The target is a Clostridiaceae protein annotated as containing a putative thiamin/hydroxymethyl pyrimidine-binding YkoF domain, and the sequence used here may represent only one domain of it. The site considered is a mainly helical surface with an adjoining loop, and the binder is a 124-residue nanobody (VHH).

Target sequence: MHPVPKAPLTSCEITYFPIDAKNYLEDIDKVLEIIKSYPVTVEIGILSTTIQGSSKEIFGLLQEIYHTMDEENCNFTISVMLSNICGCDP

Starting nanobody sequence: DVQLVESGGGLVQPGGSLRLSCAYSGSVYSLFTVDWYRQAPGKERELVAGIDVIEFDFADSTNYADSVKGRFTISRDSAKNTVYLQMNSLKPEDTAVYYCNANRPRKDGSINYWGQGTQVTVSS

Predicted structure:
Amino acid sequence: MHPVPKAPLTSCEITYFPIDAKNYLEDIDKVLEIIKSYPVTVEIGILSTTIQGSSKEIFGLLQEIYHTMDEENCNFTISVMLSNICGCDP
Amino acid sequence: DVQLVESGGGLVQPGGSLRLSCAYSGSVYSLFTVDWYRQAPGKERELVAGIDVIEFDFADSTNYADSVKGRFTISRDSAKNTVYLQMNSLKPEDTAVYYCNANRPRKDGSINYWGQGTQVTVSS
Repeated sequence: MHPVPKAPLTSCEITYFPIDAKNYLEDIDKVLEIIKSYPVTVEIGILSTTIQGSSKEIFGLLQEIYHTMDEENCNFTISVMLSNICGCDP
Repeated sequence: DVQLVESGGGLVQPGGSLRLSCAYSGSVYSLFTVDWYRQAPGKERELVAGIDVIEFDFADSTNYADSVKGRFTISRDSAKNTVYLQMNSLKPEDTAVYYCNANRPRKDGSINYWGQGTQVTVSS
């Protein structure tokens, strides 16, 4: 059995739901730009965005999304799934 | 944007203690780390200690320069957006201006914010 690497990846699946937004696409674009600014692996899907990186990076970007959109008085729901089990071997 | 204000510097005898504070404000939720640097007259600015400030970090991560390990302790109070540097067993060579630095990670390099510094003098 191969041991888990010392710098383990955290996997995150995130979906951002703007609620009663004036421009839903602008809100979603802001969130995607935050995600893209982080040094993480990102796959943007139709239903959700999958992110892999260190736990520090993932929690940092989640924190920035929440507070950025909250401080702009946006209403939203965020669905997040986190895993510490690495799917590193595709 | 992010502003940093250092405080707690002063004059102390060798073997004494001081606690420095770095209060950060503004867009603080984009910050990754807060570090202390120091610069003595005629010397280059050097890293002293650093701490992660991510609110949801389940593992504290700190680092120290070899010259201060065992004597200095970095800590944070997230409710006050403040990082502390507890400096014990102070030596004359610890005399410097101490600067707070906050770091925001980016794919193309980090953005760094600096305070104005606070003077620490260990009398001989």

Both chains are numbered sequentially, without an antibody numbering scheme. On the target, the site comprises helical residues I35, K36, S37, S55, K56, F59, G60, Q63, E64, H67, T68 and E71, loop residues Y38, P39 and V40, and strand residue V42. All structures and effects on binding are computed estimates, plausible but not measured. Each candidate introduces substitutions into the best nanobody so far, termed the reference. The initial reference is the starting design, which cannot be placed on the target with confidence.

The predicted effect of E55N, in CDR2, on binding is neutral. The substitution replaces a negative charge with a shorter, uncharged amide, but neither version adopts a reliable binding orientation, so no contacts can be assigned.

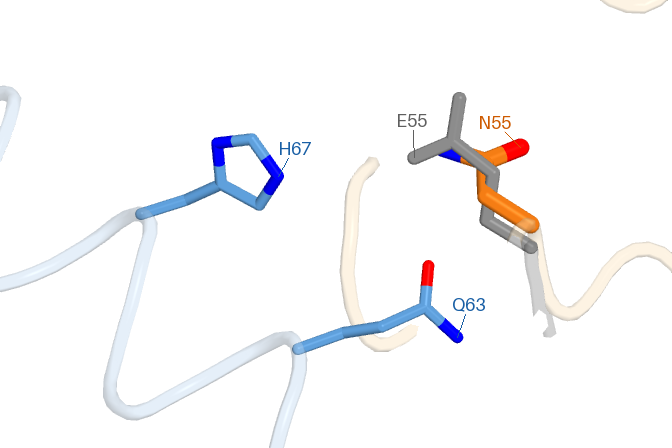
Binder substitution E55N is shown with target Q63 and H67, with the old side chain in gray, the new one in orange and target residues in blue. These views use one predicted model apiece and draw its polar contacts as dashes; the description keeps to bonds found in a majority of the models.

Following P105Y, in CDR3, modelled binding to the target is essentially unaltered. Tyrosine lifts the backbone restraint of proline and adds an aromatic ring, yet the placement of the nanobody remains uncertain.

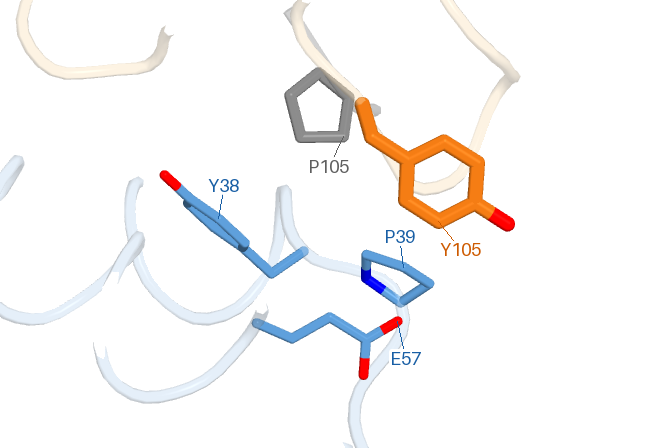
Binder substitution P105Y is shown with target Y38, P39 and E57.

According to the prediction, Y29I in CDR1 with F58L in CDR2 makes the binder no better or worse at holding the target. Both substitutions exchange an aromatic ring for a branched aliphatic group, and the complex stays poorly defined.

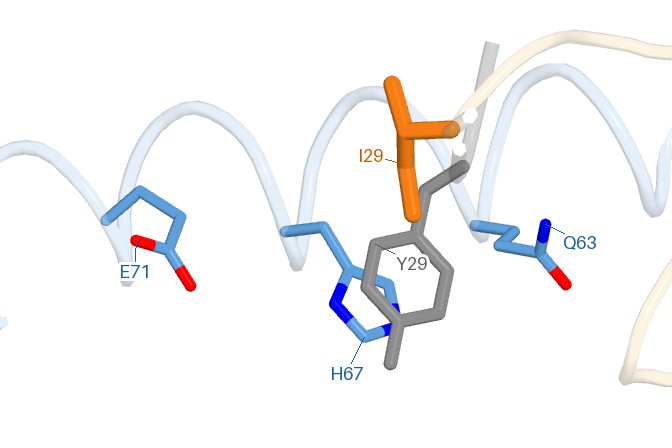
Binder substitution Y29I is shown with target Q63, H67 and E71.

The Y29T/D57G candidate's engagement with the target likely remains steady. CDR1 receives a small polar side chain, while CDR2 trades a carboxylate for flexible glycine. No dependable interface emerges.

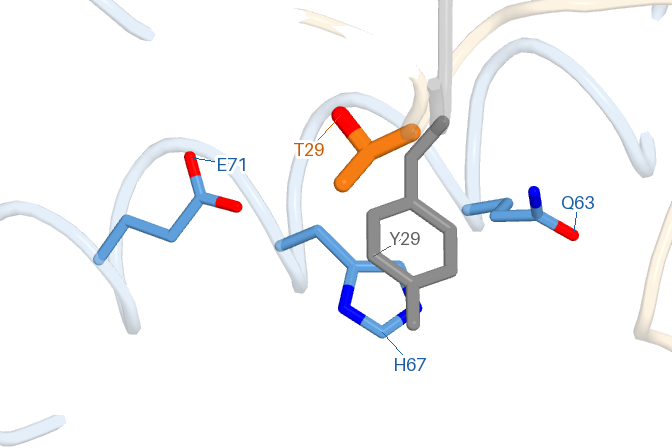
Binder substitution Y29T is shown with target Q63, H67 and E71.

The computed effect of E55N together with F56W is neutral. Enlarging the aromatic ring beside the neutralized CDR2 position leaves the orientation as unsettled as it is with E55N alone.

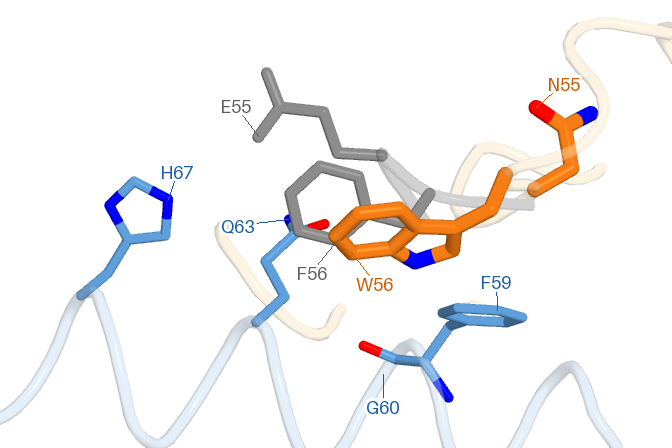
Binder substitutions F56W and E55N are shown with target F59, G60, Q63 and H67.

Following F56S in CDR2 and P105A in CDR3, predicted binding is reduced. The pair removes hydrophobic surface and may loosen CDR3, but without a trustworthy complex before or after, the loss cannot be traced to contacts.

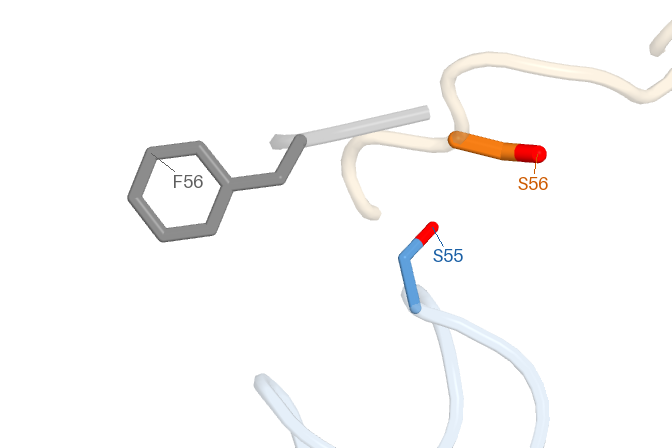
Binder substitution F56S is shown with target S55, with the old binder superposed on the new pose.

According to the prediction, Y29P with S30M makes the binder worse at holding the target. Proline restricts the CDR1 backbone, and methionine replaces a small polar neighbor with a long nonpolar one. Neither design docks convincingly, so the cause is unresolved.

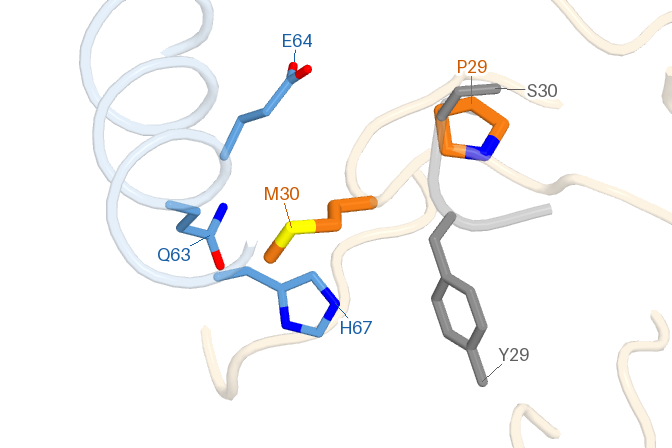
Binder substitutions Y29P and S30M are shown with target Q63, E64 and H67, with the old binder superposed on the new pose.

The S30H candidate's engagement with the target is expected to hold steady. An imidazole in place of this CDR1 hydroxyl adds bulk and alters the hydrogen-bonding options without establishing a clear binding mode.

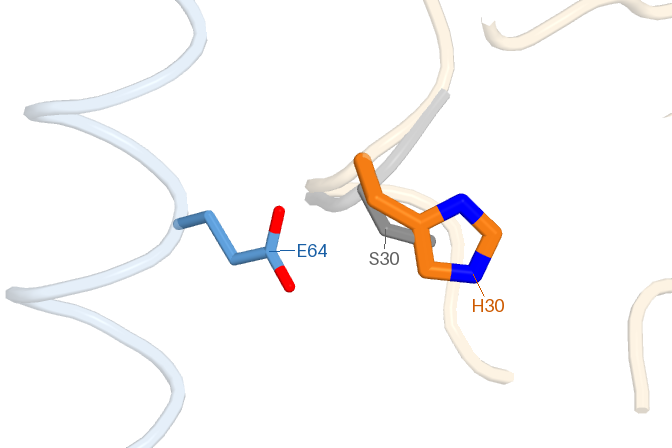
Binder substitution S30H is shown with target E64.

The modelled effect of Y29R on binding is neutral. A flexible, positively charged side chain at this CDR1 position leaves the interface as indeterminate as tyrosine does.

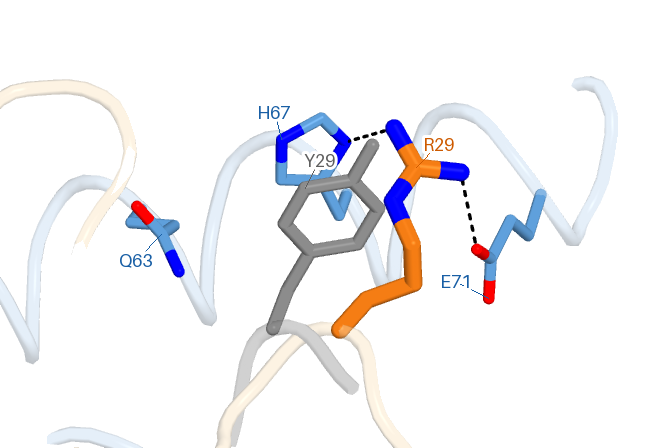
Binder substitution Y29R is shown with target Q63, H67 and E71.

Following D52S in CDR2 and R106P in CDR3, computed binding is reduced. Each loop loses a charge, and CDR3 acquires consecutive prolines, but there are no reliable contacts to explain the decline. The starting design remains the reference.

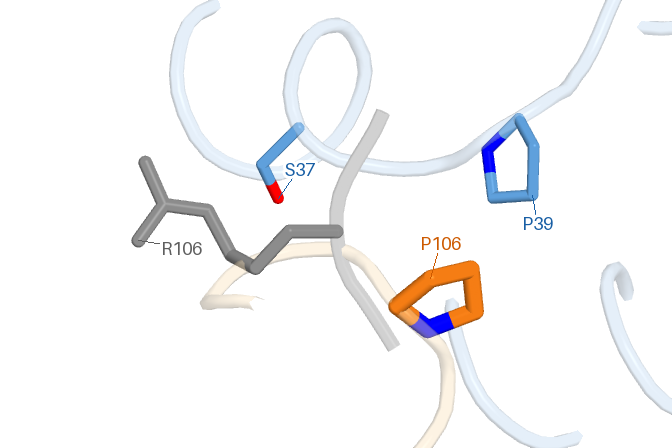
Binder substitution R106P is shown with target S37 and P39.

According to the prediction, F32S in CDR1 makes the binder better at holding the target. The nanobody now takes up a well-defined position, although S32 itself only grazes target K56. So slight a contact does not explain the gain. One possibility is that the bulky phenylalanine obstructs the approach or holds the neighboring loops in an unsuitable shape. This candidate becomes the reference.

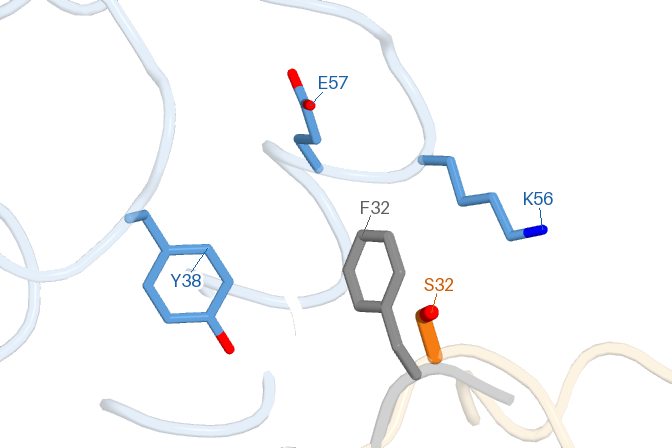
Binder substitution F32S is shown with target Y38, K56 and E57.

The Y29S candidate's engagement with the target likely fades in the modelled complex. In the reference, Y29 of CDR1 lies against target Q63, H67 and E71 and forms a backbone hydrogen bond to Q63. With serine, the orientation becomes uncertain again. Serine could in principle keep a backbone bond, so the broad ring resting on the helix is probably what is missed. The earlier neutral replacements of Y29 are compatible with this, since their reference has no settled interface to lose. Y29 is retained.

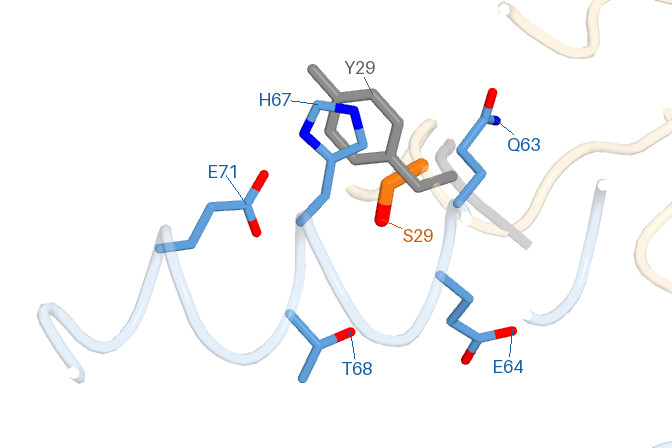
Binder substitution Y29S is shown with target Q63, E64, H67, T68 and E71.

The predicted effect of D52W, in CDR2, is neutral. D52 forms a salt bridge with target K56, whereas W52 rests against that lysine, and elsewhere binder E55 loses its packing with target H67. Contact between the indole and the long lysine side chain may offset these losses, suggesting that the salt bridge is replaceable in this setting. The reference keeps D52.

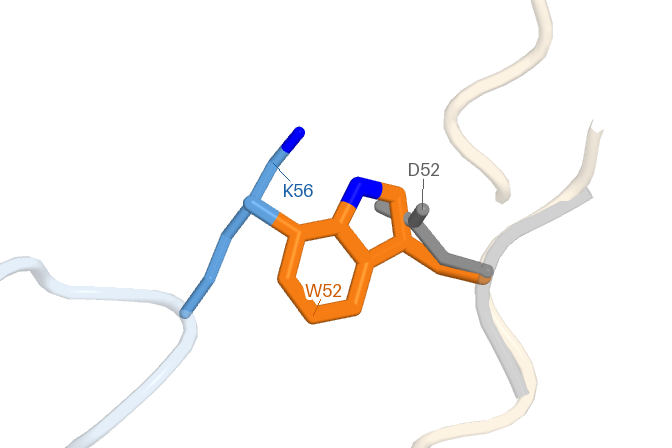
Binder substitution D52W is shown with target K56.

Following S30K in CDR1 and K107R in CDR3, predicted binding is enhanced. S30 only brushes target Y38 and E64, whereas K30 lies against E64, bringing a positive charge near the acid. K107 forms a main-chain hydrogen bond with the backbone of target S37. R107 preserves it, adds hydrogen bonds to the backbone of target K36, Y38 and V40, and packs against Y38. The broad guanidinium group is well suited to bridging exposed carbonyls where a helix gives way to a loop. Target E64 also gains packing from binder Y29 and a salt bridge with binder R104. The gain cannot be apportioned between the substitutions, and both enter the reference.

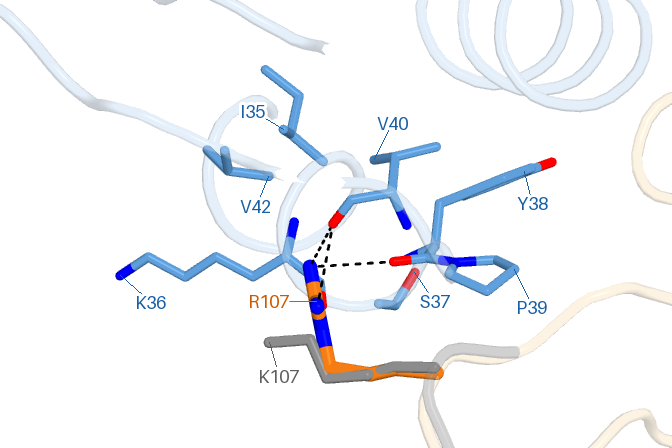
Binder substitution K107R is shown with target I35, K36, S37, Y38, P39, V40 and V42.

According to the prediction, I54L in CDR2 with R104S in CDR3 makes the binder far better at holding the target. Both positions nevertheless give up contacts. I54 touches target K56, F59 and G60, while L54 keeps only K56, and S104 has no persistent partner in place of the R104 salt bridge to target E64. Binder F56 also loses contact with target Q63. The additions occur at binder R106, which takes over the salt bridge to E64 and both packs against and hydrogen-bonds to target S37. Removing a competing arginine may allow a better-placed one to link these parts of the site, although leucine could also improve the fit of CDR2. Neither substitution is tested alone, and both are carried into the new reference.

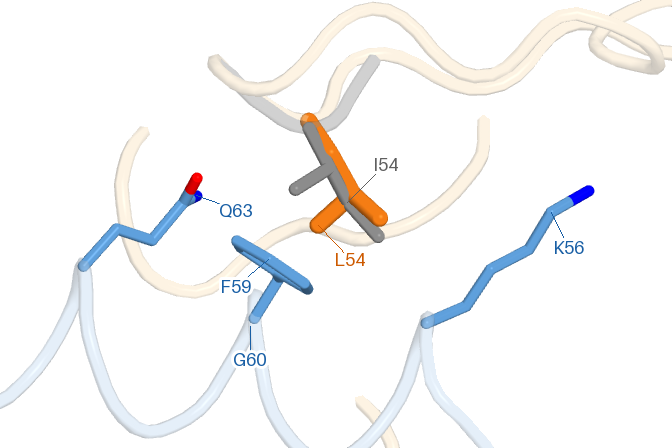
Binder substitution I54L is shown with target K56, F59, G60 and Q63.

The Y29S/R106H candidate's engagement with the target is expected to fade sharply. In the reference, Y29 of CDR1 covers target E64, H67, T68 and E71, with a hydrogen bond to E71 and a backbone hydrogen bond to Q63. R106 of CDR3 spans target S37, Y38 and E64. The candidate can no longer be positioned reliably. Serine lacks the surface of tyrosine, and the shorter, mostly uncharged histidine is unlikely to reproduce the arginine salt bridge. The loss exceeds that for Y29S alone, which hints at a contribution from R106H, but the references differ. Neither substitution is kept.

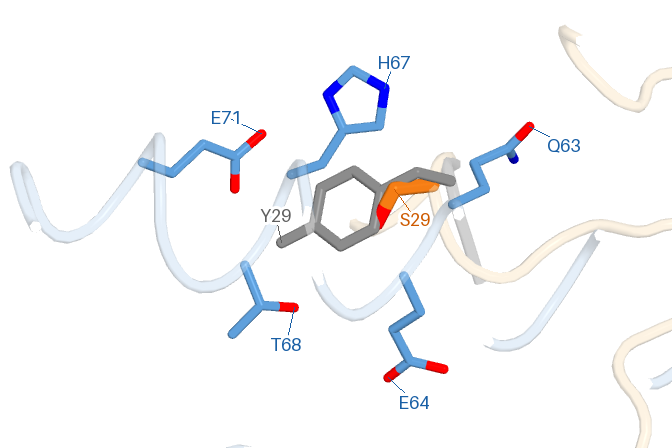
Binder substitution Y29S is shown with target Q63, E64, H67, T68 and E71.

The computed effect of F56Y with F58H, both in CDR2, is detrimental. In the reference, both phenylalanines lean on target F59, and F58 also meets target S55 and K56. Y56 instead contacts target Q63, and H58 makes no lasting contact. The more polar rings thus both leave F59, suggesting that this patch prefers nonpolar partners, though their separate effects are unknown. The reference is unchanged.

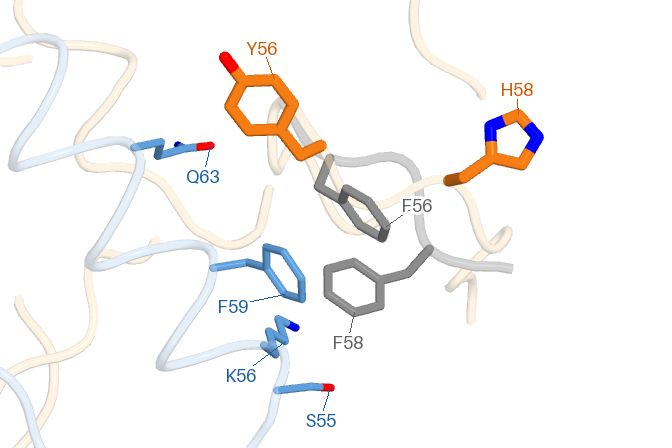
Binder substitutions F56Y and F58H are shown with target S55, K56, F59 and Q63.

Following K30M in CDR1 and D52E in CDR2, predicted binding is greatly reduced. M30 lies against target E64 as K30 does, but lacks the complementary charge. E52 preserves the packing of D52 against target K56 yet loses the salt bridge, perhaps because the extra methylene displaces the carboxylate. Weakened electrostatic matching at both positions is a plausible cause. However, D52W gives up the same bridge without penalty in an earlier reference, so the contacts do not fully explain the size of the loss. The candidate is not retained.

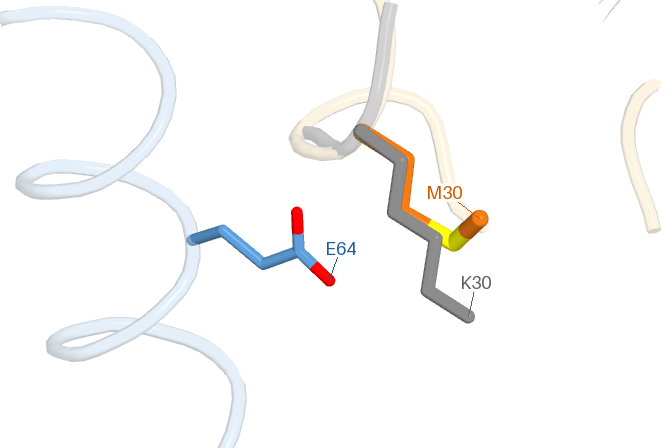
Binder substitution K30M is shown with target E64.

The best design overall carries S30K, F32S, I54L, R104S and K107R. It is predicted to bind far better than the starting nanobody, and its interface is modelled with confidence.

Final nanobody sequence: DVQLVESGGGLVQPGGSLRLSCAYSGSVYKLSTVDWYRQAPGKERELVAGIDVLEFDFADSTNYADSVKGRFTISRDSAKNTVYLQMNSLKPEDTAVYYCNANSPRRDGSINYWGQGTQVTVSS

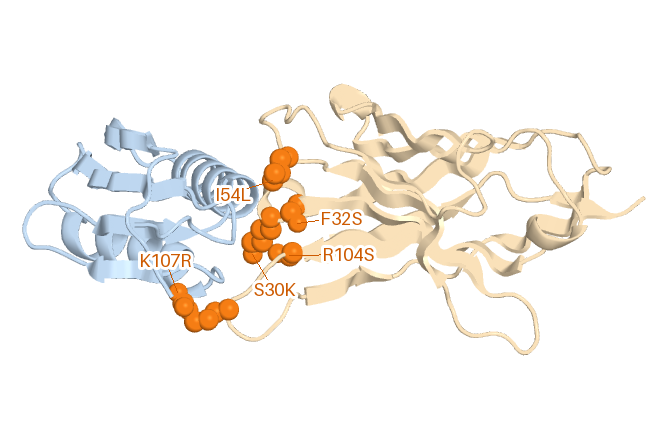
The whole final complex is shown with the target in pale blue, the binder in pale orange and the side chains that differ from the start as orange spheres.

The predictions favor a binder that engages this site with all three CDRs. In CDR1, they favor a large aromatic Y29 lying along target E64, H67, T68 and E71, a positive K30 beside target E64, and a small residue at position 32. In CDR2, the preferred arrangement places nonpolar F56 and F58 on target F59, with the short acid D52 and aliphatic L54 against target K56. Binder E55 hydrogen-bonds to target Q63 and H67, and framework D60 makes a backbone hydrogen bond to target K56, although neither is varied in a well-defined complex. In CDR3, P105 rests on target Y38 and P39, R106 links target S37 to E64, and R107 donates hydrogen bonds to the backbone of target K36, Y38 and V40, roles that suit the reach and polarity of arginine.

The predictions argue most directly against phenylalanine at binder position 32 and serine at position 29. From paired substitutions only, they also disfavor more polar rings at 56 and 58, methionine at 30 with glutamate at 52, and replacement of R106, and they prefer leucine at 54 with serine at 104 to isoleucine with arginine. For this target, the favored binder combines aromatic packing on the helical surface with well-placed charges, and has small side chains where bulk may keep neighboring residues from their partners.